Designing a minibinder against Archease

The target was Archease from Anaerolineaceae, possibly a single domain of the protein.

Target sequence: MNAKQGFREIDHTADAALRIWGETLPLLFQQAALGLYALAGVRTQAGEVGSQFIHLQGKDAESLLVNFLSELLFILNEDKILCQIDRLEIHENSLTGKLKQEKVLQIQKEIKAVTYHRLKITHNGSYYQTDLVLDV

Starting minibinder sequence: MTLALKIFPVKNSKGDPLLIAVDIERSKKGITVSLTFEAQRERETLSFPFKAKDVDEAKELFKELEEIAKEYIKKNNLDLEGAALFLDEEIKNR

Predicted complex (target, then binder):
């Protein structure tokens, strides 16, 4: 992979899965959020409708990623809001950020949950990478 | 685009989550430095934006608002009504 960060869907028999990478851990988290929305086929109304702050903790980077994506999924399903990450900071196992809100018009595929299945964030000397399995 | 962010996660008088945030935002309208109180359970937000002419002034305002946030956190009553009263006094002194 030549891009400094990104995501792509990978084959999975029963669920959906993404391969996600980024030069930094916050960039990996941002790509994971974009991948989540892309997999759900989210379409939004043009224009920012608001913003919000976020503060989360986890016991490790994998738990923090699951907590983060689960929060975004909750906001997506319950409030019909897509969160664009304006700023995201991760220090140890704590996450803070500012999110820009867009109103959701359509969700093509329901994502039920973010899972821990074989979730492991690794660093290859150039970037962080993980595979993520989503319950659809 | 948010150029700087500091969040103080605290609890209000009922023990519910309150986020106190200081940020610098650059947009087509210029640079704004804000102190924001976001009551998570109540889903209420109180924000105090200040214009800055450039990034250097924004950094100075950011530090001032960060100190104001720290002073607010020392209060006994961490609710949005108290934040409005506290900041009315602090803004008059600037």
């Amino acid at each position: 992979m030549n891009a400094k960060q990104g995501f792509r869907e990978i084959d999975h028999t029963a669920d959906a899965a993404l391969r996600i990478w980024g030069e930094t851990l916050p960039l990996l988290f941002q790509q994971a959020a974009l991948g989540l929305y892309a997999l759900a086929g989210v379409r939004t109304q043009a224009g920012e409708v608001g913003s919000q702050f976020i503060h989360l903790q986890g016991k490790d980077a994998e738990s923090l990623l699951v907590n983060f994506l689960s929060e975004l999924l909750f906001i997506l399903n319950e409030d019909k809001i897509l969160c664009q990450i304006d700023r995201l900071e991760i220090h140890e196992n704590s996450l803070t950020g500012k999110l820009k809100q867009e109103k959701v018009l359509q969700i093509q595929k329901e994502i039920k949950a973010v899972t821990y299945h074989r979730l492991k964030i690794t660093h290859n000397g150039s970037y962080y990478q993980t595979d993520l399995v989503l319950d659809v | 685009m948010t150029l700087a962010l500091k969040i103080f996660p605290v609890k209000n008088s009922k023990g519910d989550p309150l986020l106190i945030a200081v940020d610098i935002e650059r947009s087509k309208k210029g640079i704004t430095v804000s102190l924001t109180f976001e009551a998570q359970r109540e889903r209420e937000t109180l924000s105090f934006p200040f214009k800055a002419k450039d990034v250097d002034e924004a950094k100075e305002l950011f530090k001032e608002l960060e100190e104001i946030a720290k002073e607010y956190i020392k209060k006994n009553n961490l609710d949005l009504e108290g934040a409005a009263l506290f900041l009315d006094e602090e803004i008059k002194n600037r």

All structures and binding effects described here were computed, and none was measured.

1. The variant with A4->V, D23->R and E25->Y showed a large loss of predicted affinity against the starting design, which remained the current lead. Binder D23 and E25 had formed salt bridges with target K98, and E25 another with K100, while A4 only grazed target R87. The variant could not be placed reliably on the target. Removing acids and adding an arginine beside those lysines was a plausible cause, though no mutation was tested alone.

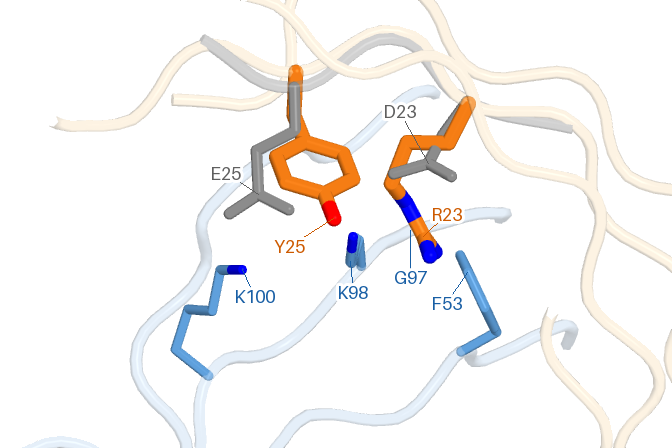
D23->R and E25->Y overlaid on the earlier pose near target F53, K98 and K100, with old side chains gray, new ones orange and target residues blue. These views use one predicted model apiece and draw its polar contacts as dashes; only those that persist from model to model count as bonds in the text.

2. For E38->I, predicted affinity was much lower than for the current lead. Binder E38 had rested against target Q52 and F53 and hydrogen-bonded to the F53 backbone. Isoleucine still touched F53, but its side chain cannot form hydrogen bonds, and the salt bridge from binder R43 to target D79 also disappeared. The position seemed to need a polar group, even beside an aromatic ring.

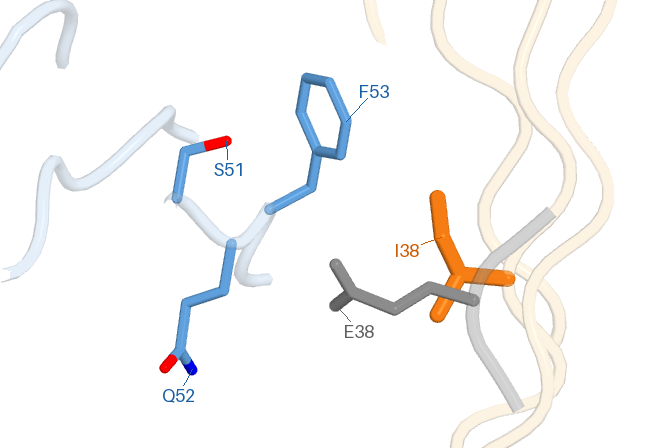
E38->I beside target S51, Q52 and F53.

3. The Q40->R variant was predicted to be the stronger binder and became the current lead. Binder Q40, in a loop, had made no lasting contact with the target. The longer, positively charged arginine formed a salt bridge with D79 on a target helix, which probably accounted for the gain.

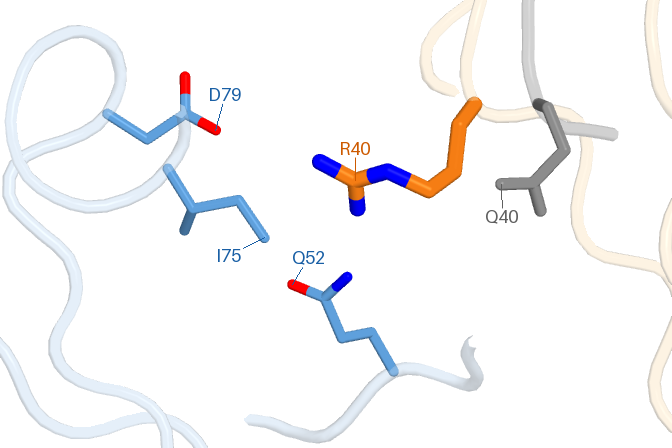
Q40->R with target Q52, I75 and D79.

4. The verdict on D23->E, K74->R and N77->G was sharply reduced predicted binding. Binder positions 74 and 77 were off the interface before and after. Binder E23 kept the contact with target F53 and the salt bridge to K98, while binder E25 lost its bridge to target K100 but also an unfavorable approach to D86. These small changes did not readily explain so large a drop.

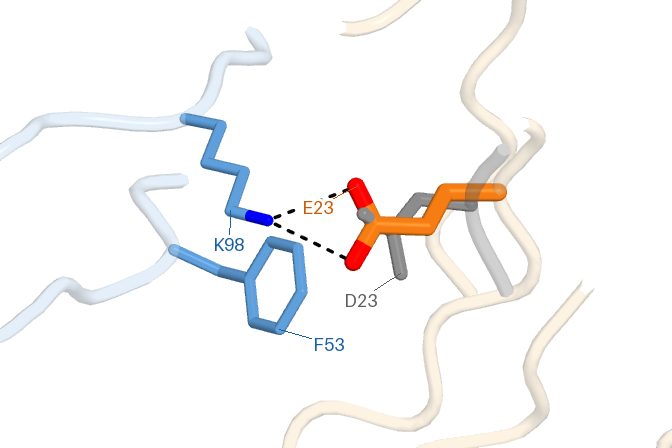
D23->E next to target F53 and K98.

5. With D79->K, E81->D and G82->R, modelled engagement of the target intensified, and this variant became the current lead. None of these binder loop positions had held the target before, and K79 still did not. Binder D81, however, hydrogen-bonded to target H55 and Q57, while R82 formed a salt bridge with target E89 and lay against H91. Binder T2 and L3 gave up backbone hydrogen bonds to target D86 and R87, as T2 and L5 picked up contacts with K98. The new loop contacts likely outweighed the losses, although the gain belonged to the mutations as a group.

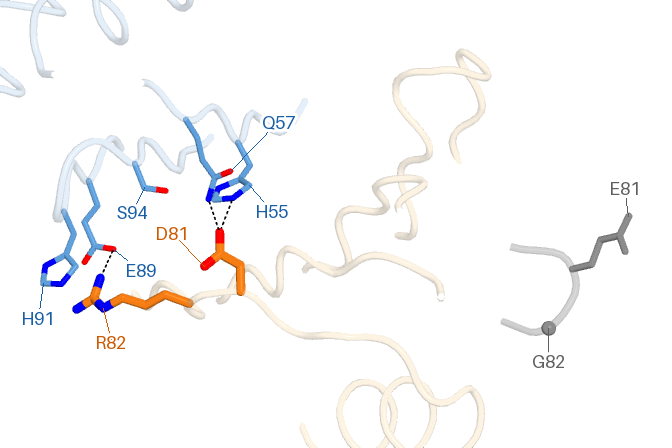
E81->D and G82->R near target H55, Q57, E89 and H91, with the old binder overlaid on the new pose.

6. Combining I7->R, L19->A, E38->Y and F86->L gave a large loss of predicted affinity, with no dependable model of the complex. In the current lead, binder I7 covered target F53, T96 and G97, L19 covered F53, I54 and H55, and F86 lay along R87, L88 and E89. Adding a charge to this packing, shrinking its side chains and replacing the hydrogen-bonding E38 could each have done harm.

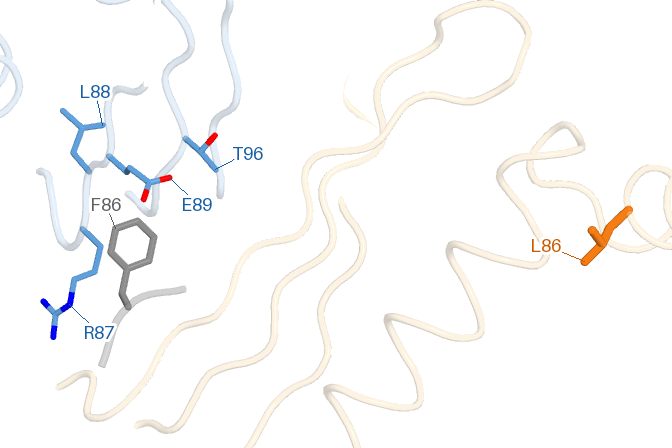
F86->L overlaid on the earlier pose, with target R87, L88, E89 and T96.

7. For L5->R, L19->R, R40->M and R43->E, predicted affinity was far lower, and no convincing bound arrangement emerged. Both binder leucines had touched target F53, so arginines there would put charge into hydrophobic packing. R43->E turned the salt-bridge partner of target D79 into an acid likely to repel it. Binder R40 probably mattered less, since in the current lead it only brushed target E71.

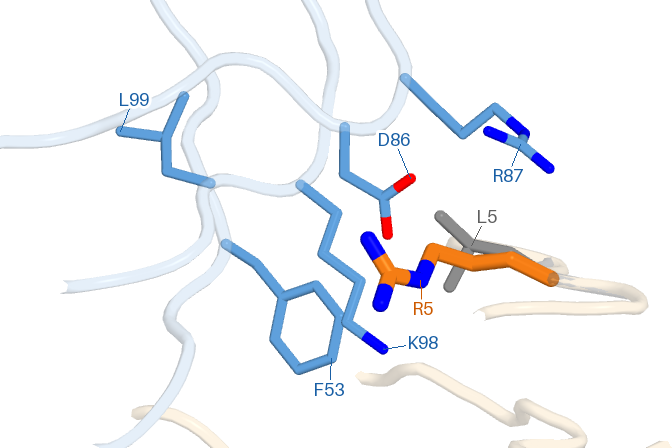
L5->R overlaid on the earlier pose, near target F53, R87 and K98.

8. The F86->V variant was predicted to be much the weaker binder. Valine still touched target R87 and E89 but no longer reached L88, and the salt bridge from binder R82 to target E89 was lost. This single mutation suggested that the broad phenylalanine ring both covered the target strand and helped position the nearby binder loop.

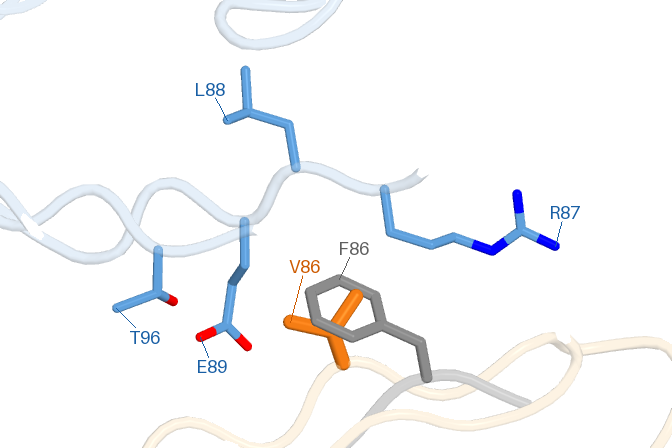
F86->V against target R87, L88, E89 and T96.

9. The verdict on P9->R, E25->D, R40->I and F86->L was greatly reduced predicted binding, without a trustworthy placement. Binder P9 had sat against target H55, and E25 had paired with target K98, which a shorter acid might struggle to reach. Losing the ring at binder position 86 again accompanied a decline, though the other mutations could have contributed.

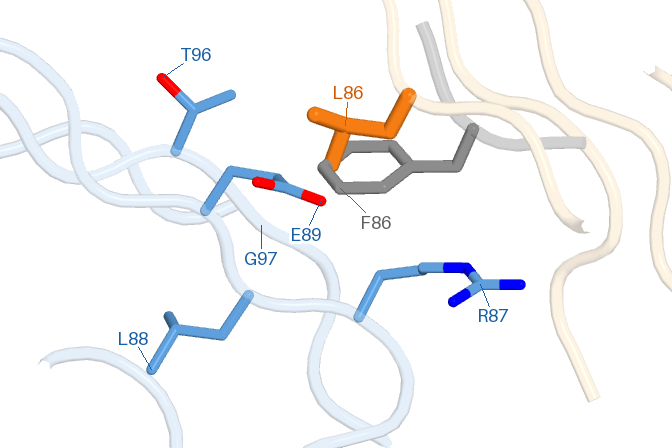
F86->L with target R87, L88, E89, T96 and G97.

10. With V10->A, E38->Y, L46->G and D81->E, modelled engagement waned. Binder E81 preserved the hydrogen bonds to target H55 and Q57, and positions 10 and 46 stayed off the interface. Binder Y38 only skimmed target Q52 and F53 and lacked the hydrogen bond to the F53 backbone. That was the clearest loss at the interface, although glycine at position 46 might also have loosened a binder strand.

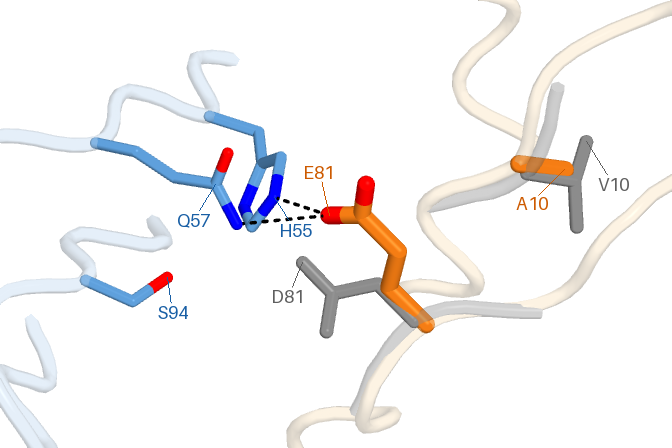
D81->E and V10->A, with target H55, Q57 and S94.

11. The L19->M, T36->K and E38->P variant showed a steep loss of predicted affinity. Binder M19 kept target F53 and I54 but lost H55, and K36 gave up the threonine's contact with F53. Binder P38 touched F53 without hydrogen-bonding to it, and proline generally fits poorly within a strand. The salt bridge from binder D23 to target K98 went too, suggesting that the disturbance spread across the sheet.

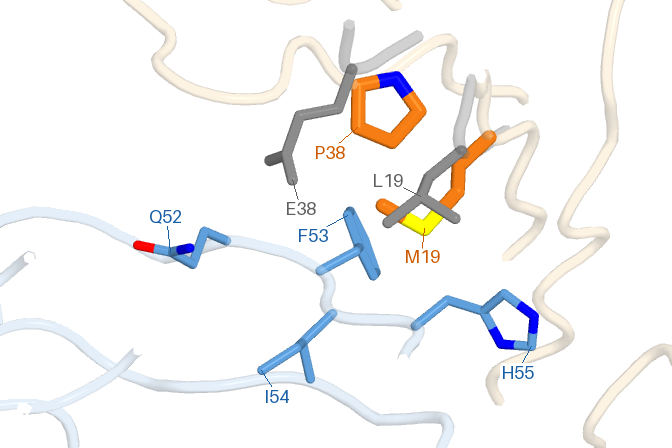
L19->M and E38->P beside target Q52, F53, I54 and H55.

12. For L5->Y, D23->S, E38->F and R82->M, predicted affinity was much lower. The binder shifted on the target, and its Y5 made new hydrogen bonds to target T96 and G97. However, binder S23 lost the salt bridge to target K98, F38 retained only Q52, and M82 let go of E89 and H91. The tyrosine's new bonds apparently could not compensate for anchors lost across the interface.

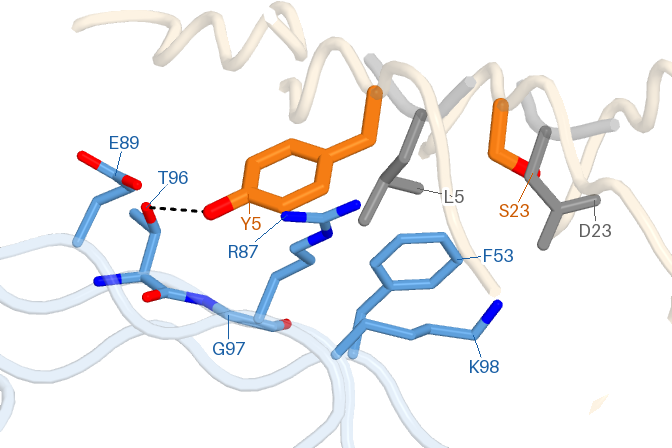
L5->Y and D23->S among target F53, R87, T96, G97 and K98.

13. The K28->E variant was predicted to bind about as well as the current lead, and the mutation was not kept. Neither residue at this binder loop position made a persistent target contact, which probably explained why reversing the charge had so little effect.

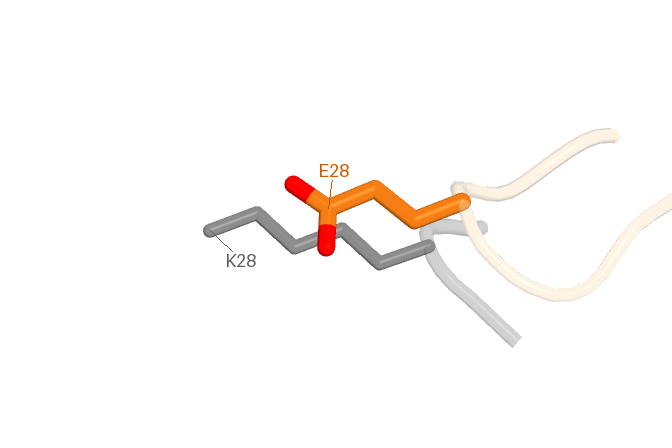
K28->E, with no target residue close enough to be drawn.

14. The verdict on I7->N, E25->Q, T36->D and R43->P was severely reduced predicted binding, and the complex could not be modelled with confidence. Binder I7 and T36 had both touched target F53, where an amide and an acid would likely be poor substitutes. The other mutations removed the charges that had paired binder E25 with target K98 and binder R43 with target D79.

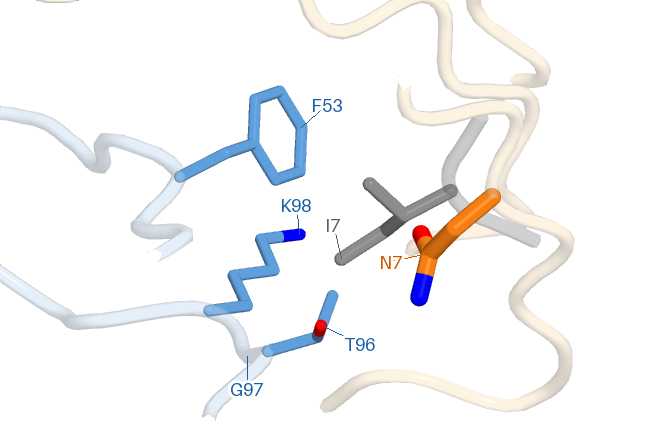
I7->N overlaid on the earlier pose, near target F53, T96, G97 and K98.

15. With L5->N, L19->S, R40->H and R82->I, modelled engagement waned sharply, leaving the binder's position uncertain. Smaller polar residues replaced the leucines that had covered target F53, and isoleucine could not reproduce the salt bridge from binder R82 to target E89. As in variant 7, the result was consistent with a need for hydrophobic side chains at binder positions 5 and 19, without isolating either.

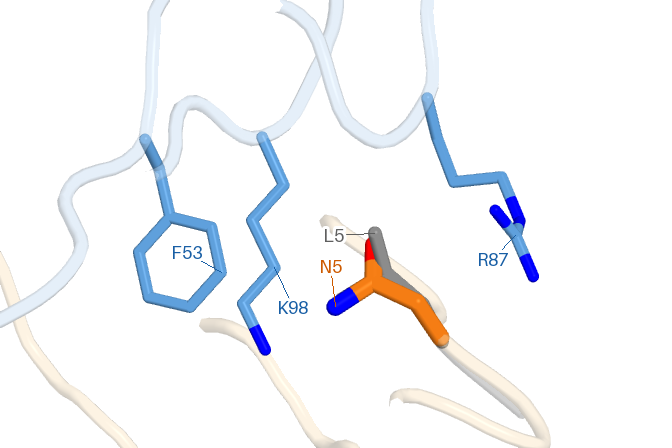
L5->N overlaid on the earlier pose, near target F53, R87 and K98.

16. R82->N caused a large loss of predicted affinity. The short, neutral asparagine kept neither the salt bridge with target E89 nor the contact with H91, and binder I7 slipped off target T96. Made alone, this mutation gave direct support to the importance of the arginine introduced in variant 5, probably for both its reach and its charge.

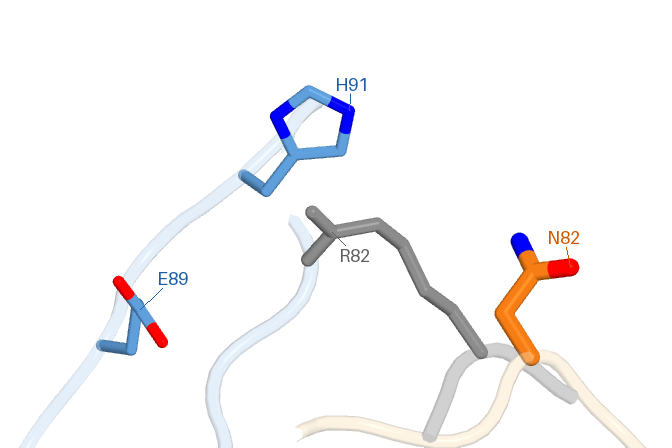
R82->N with target E89 and H91.

17. For K11->T, I24->T, T36->S and K70->I, predicted affinity was higher, and this variant became the current lead. Binder positions 11, 24 and 70 stayed off the interface, and S36 touched target F53 more lightly than threonine had. Elsewhere, binder T2 regained contact with target R87, and binder E25 no longer sat close to the similarly charged target D86. These adjustments may have helped, but the contacts did not clearly explain the gain.

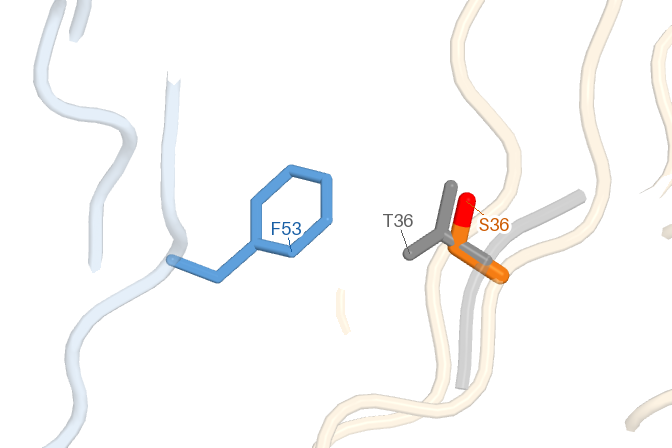
T36->S beside target F53.

Variant 17 was the best design overall, with a confidently modelled interface and far stronger predicted binding than the starting design. It carried Q40->R from variant 3; D79->K, E81->D and G82->R from variant 5; and K11->T, I24->T, T36->S and K70->I.

Final minibinder sequence: MTLALKIFPVTNSKGDPLLIAVDTERSKKGITVSLSFEARRERETLSFPFKAKDVDEAKELFKELEEIAIEYIKKNNLKLDRAALFLDEEIKNR

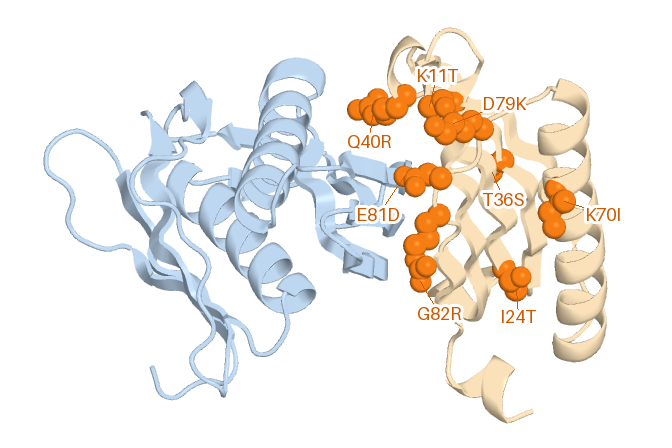
The final complex, with the target pale blue, the binder pale orange and side chains that differ from the start shown as orange spheres.

The predictions favored a binder that covered the target's strands with hydrophobic side chains, centered on target F53. Binder L5, I7, L19 and A21 surrounded that ring, P9 and L19 met target H55, and the large aromatic F86 spanned target R87 to E89. Single mutations gave the clearest support for F86, for E38 with its hydrogen bond to the target F53 backbone, and for the long, positive R82 against target E89 and H91.

Around this center, the favored designs matched the target's polar groups. Binder acids D23 and E25 faced target K98, binder D88 paired with target R87, and binder R43 paired with target D79. Binder D81 hydrogen-bonded to target H55 and Q57, and binder T2 to target D86, R87 and K98. R40 helped when introduced, although its salt bridge did not persist.

The predictions argued against replacing binder E38 with a hydrophobic or aromatic residue, shrinking F86, or giving up R82. Less directly, because the mutations came in groups, they also argued against polar or charged residues at binder positions 5, 7 and 19, and against removing the charges that faced target K98 and D79.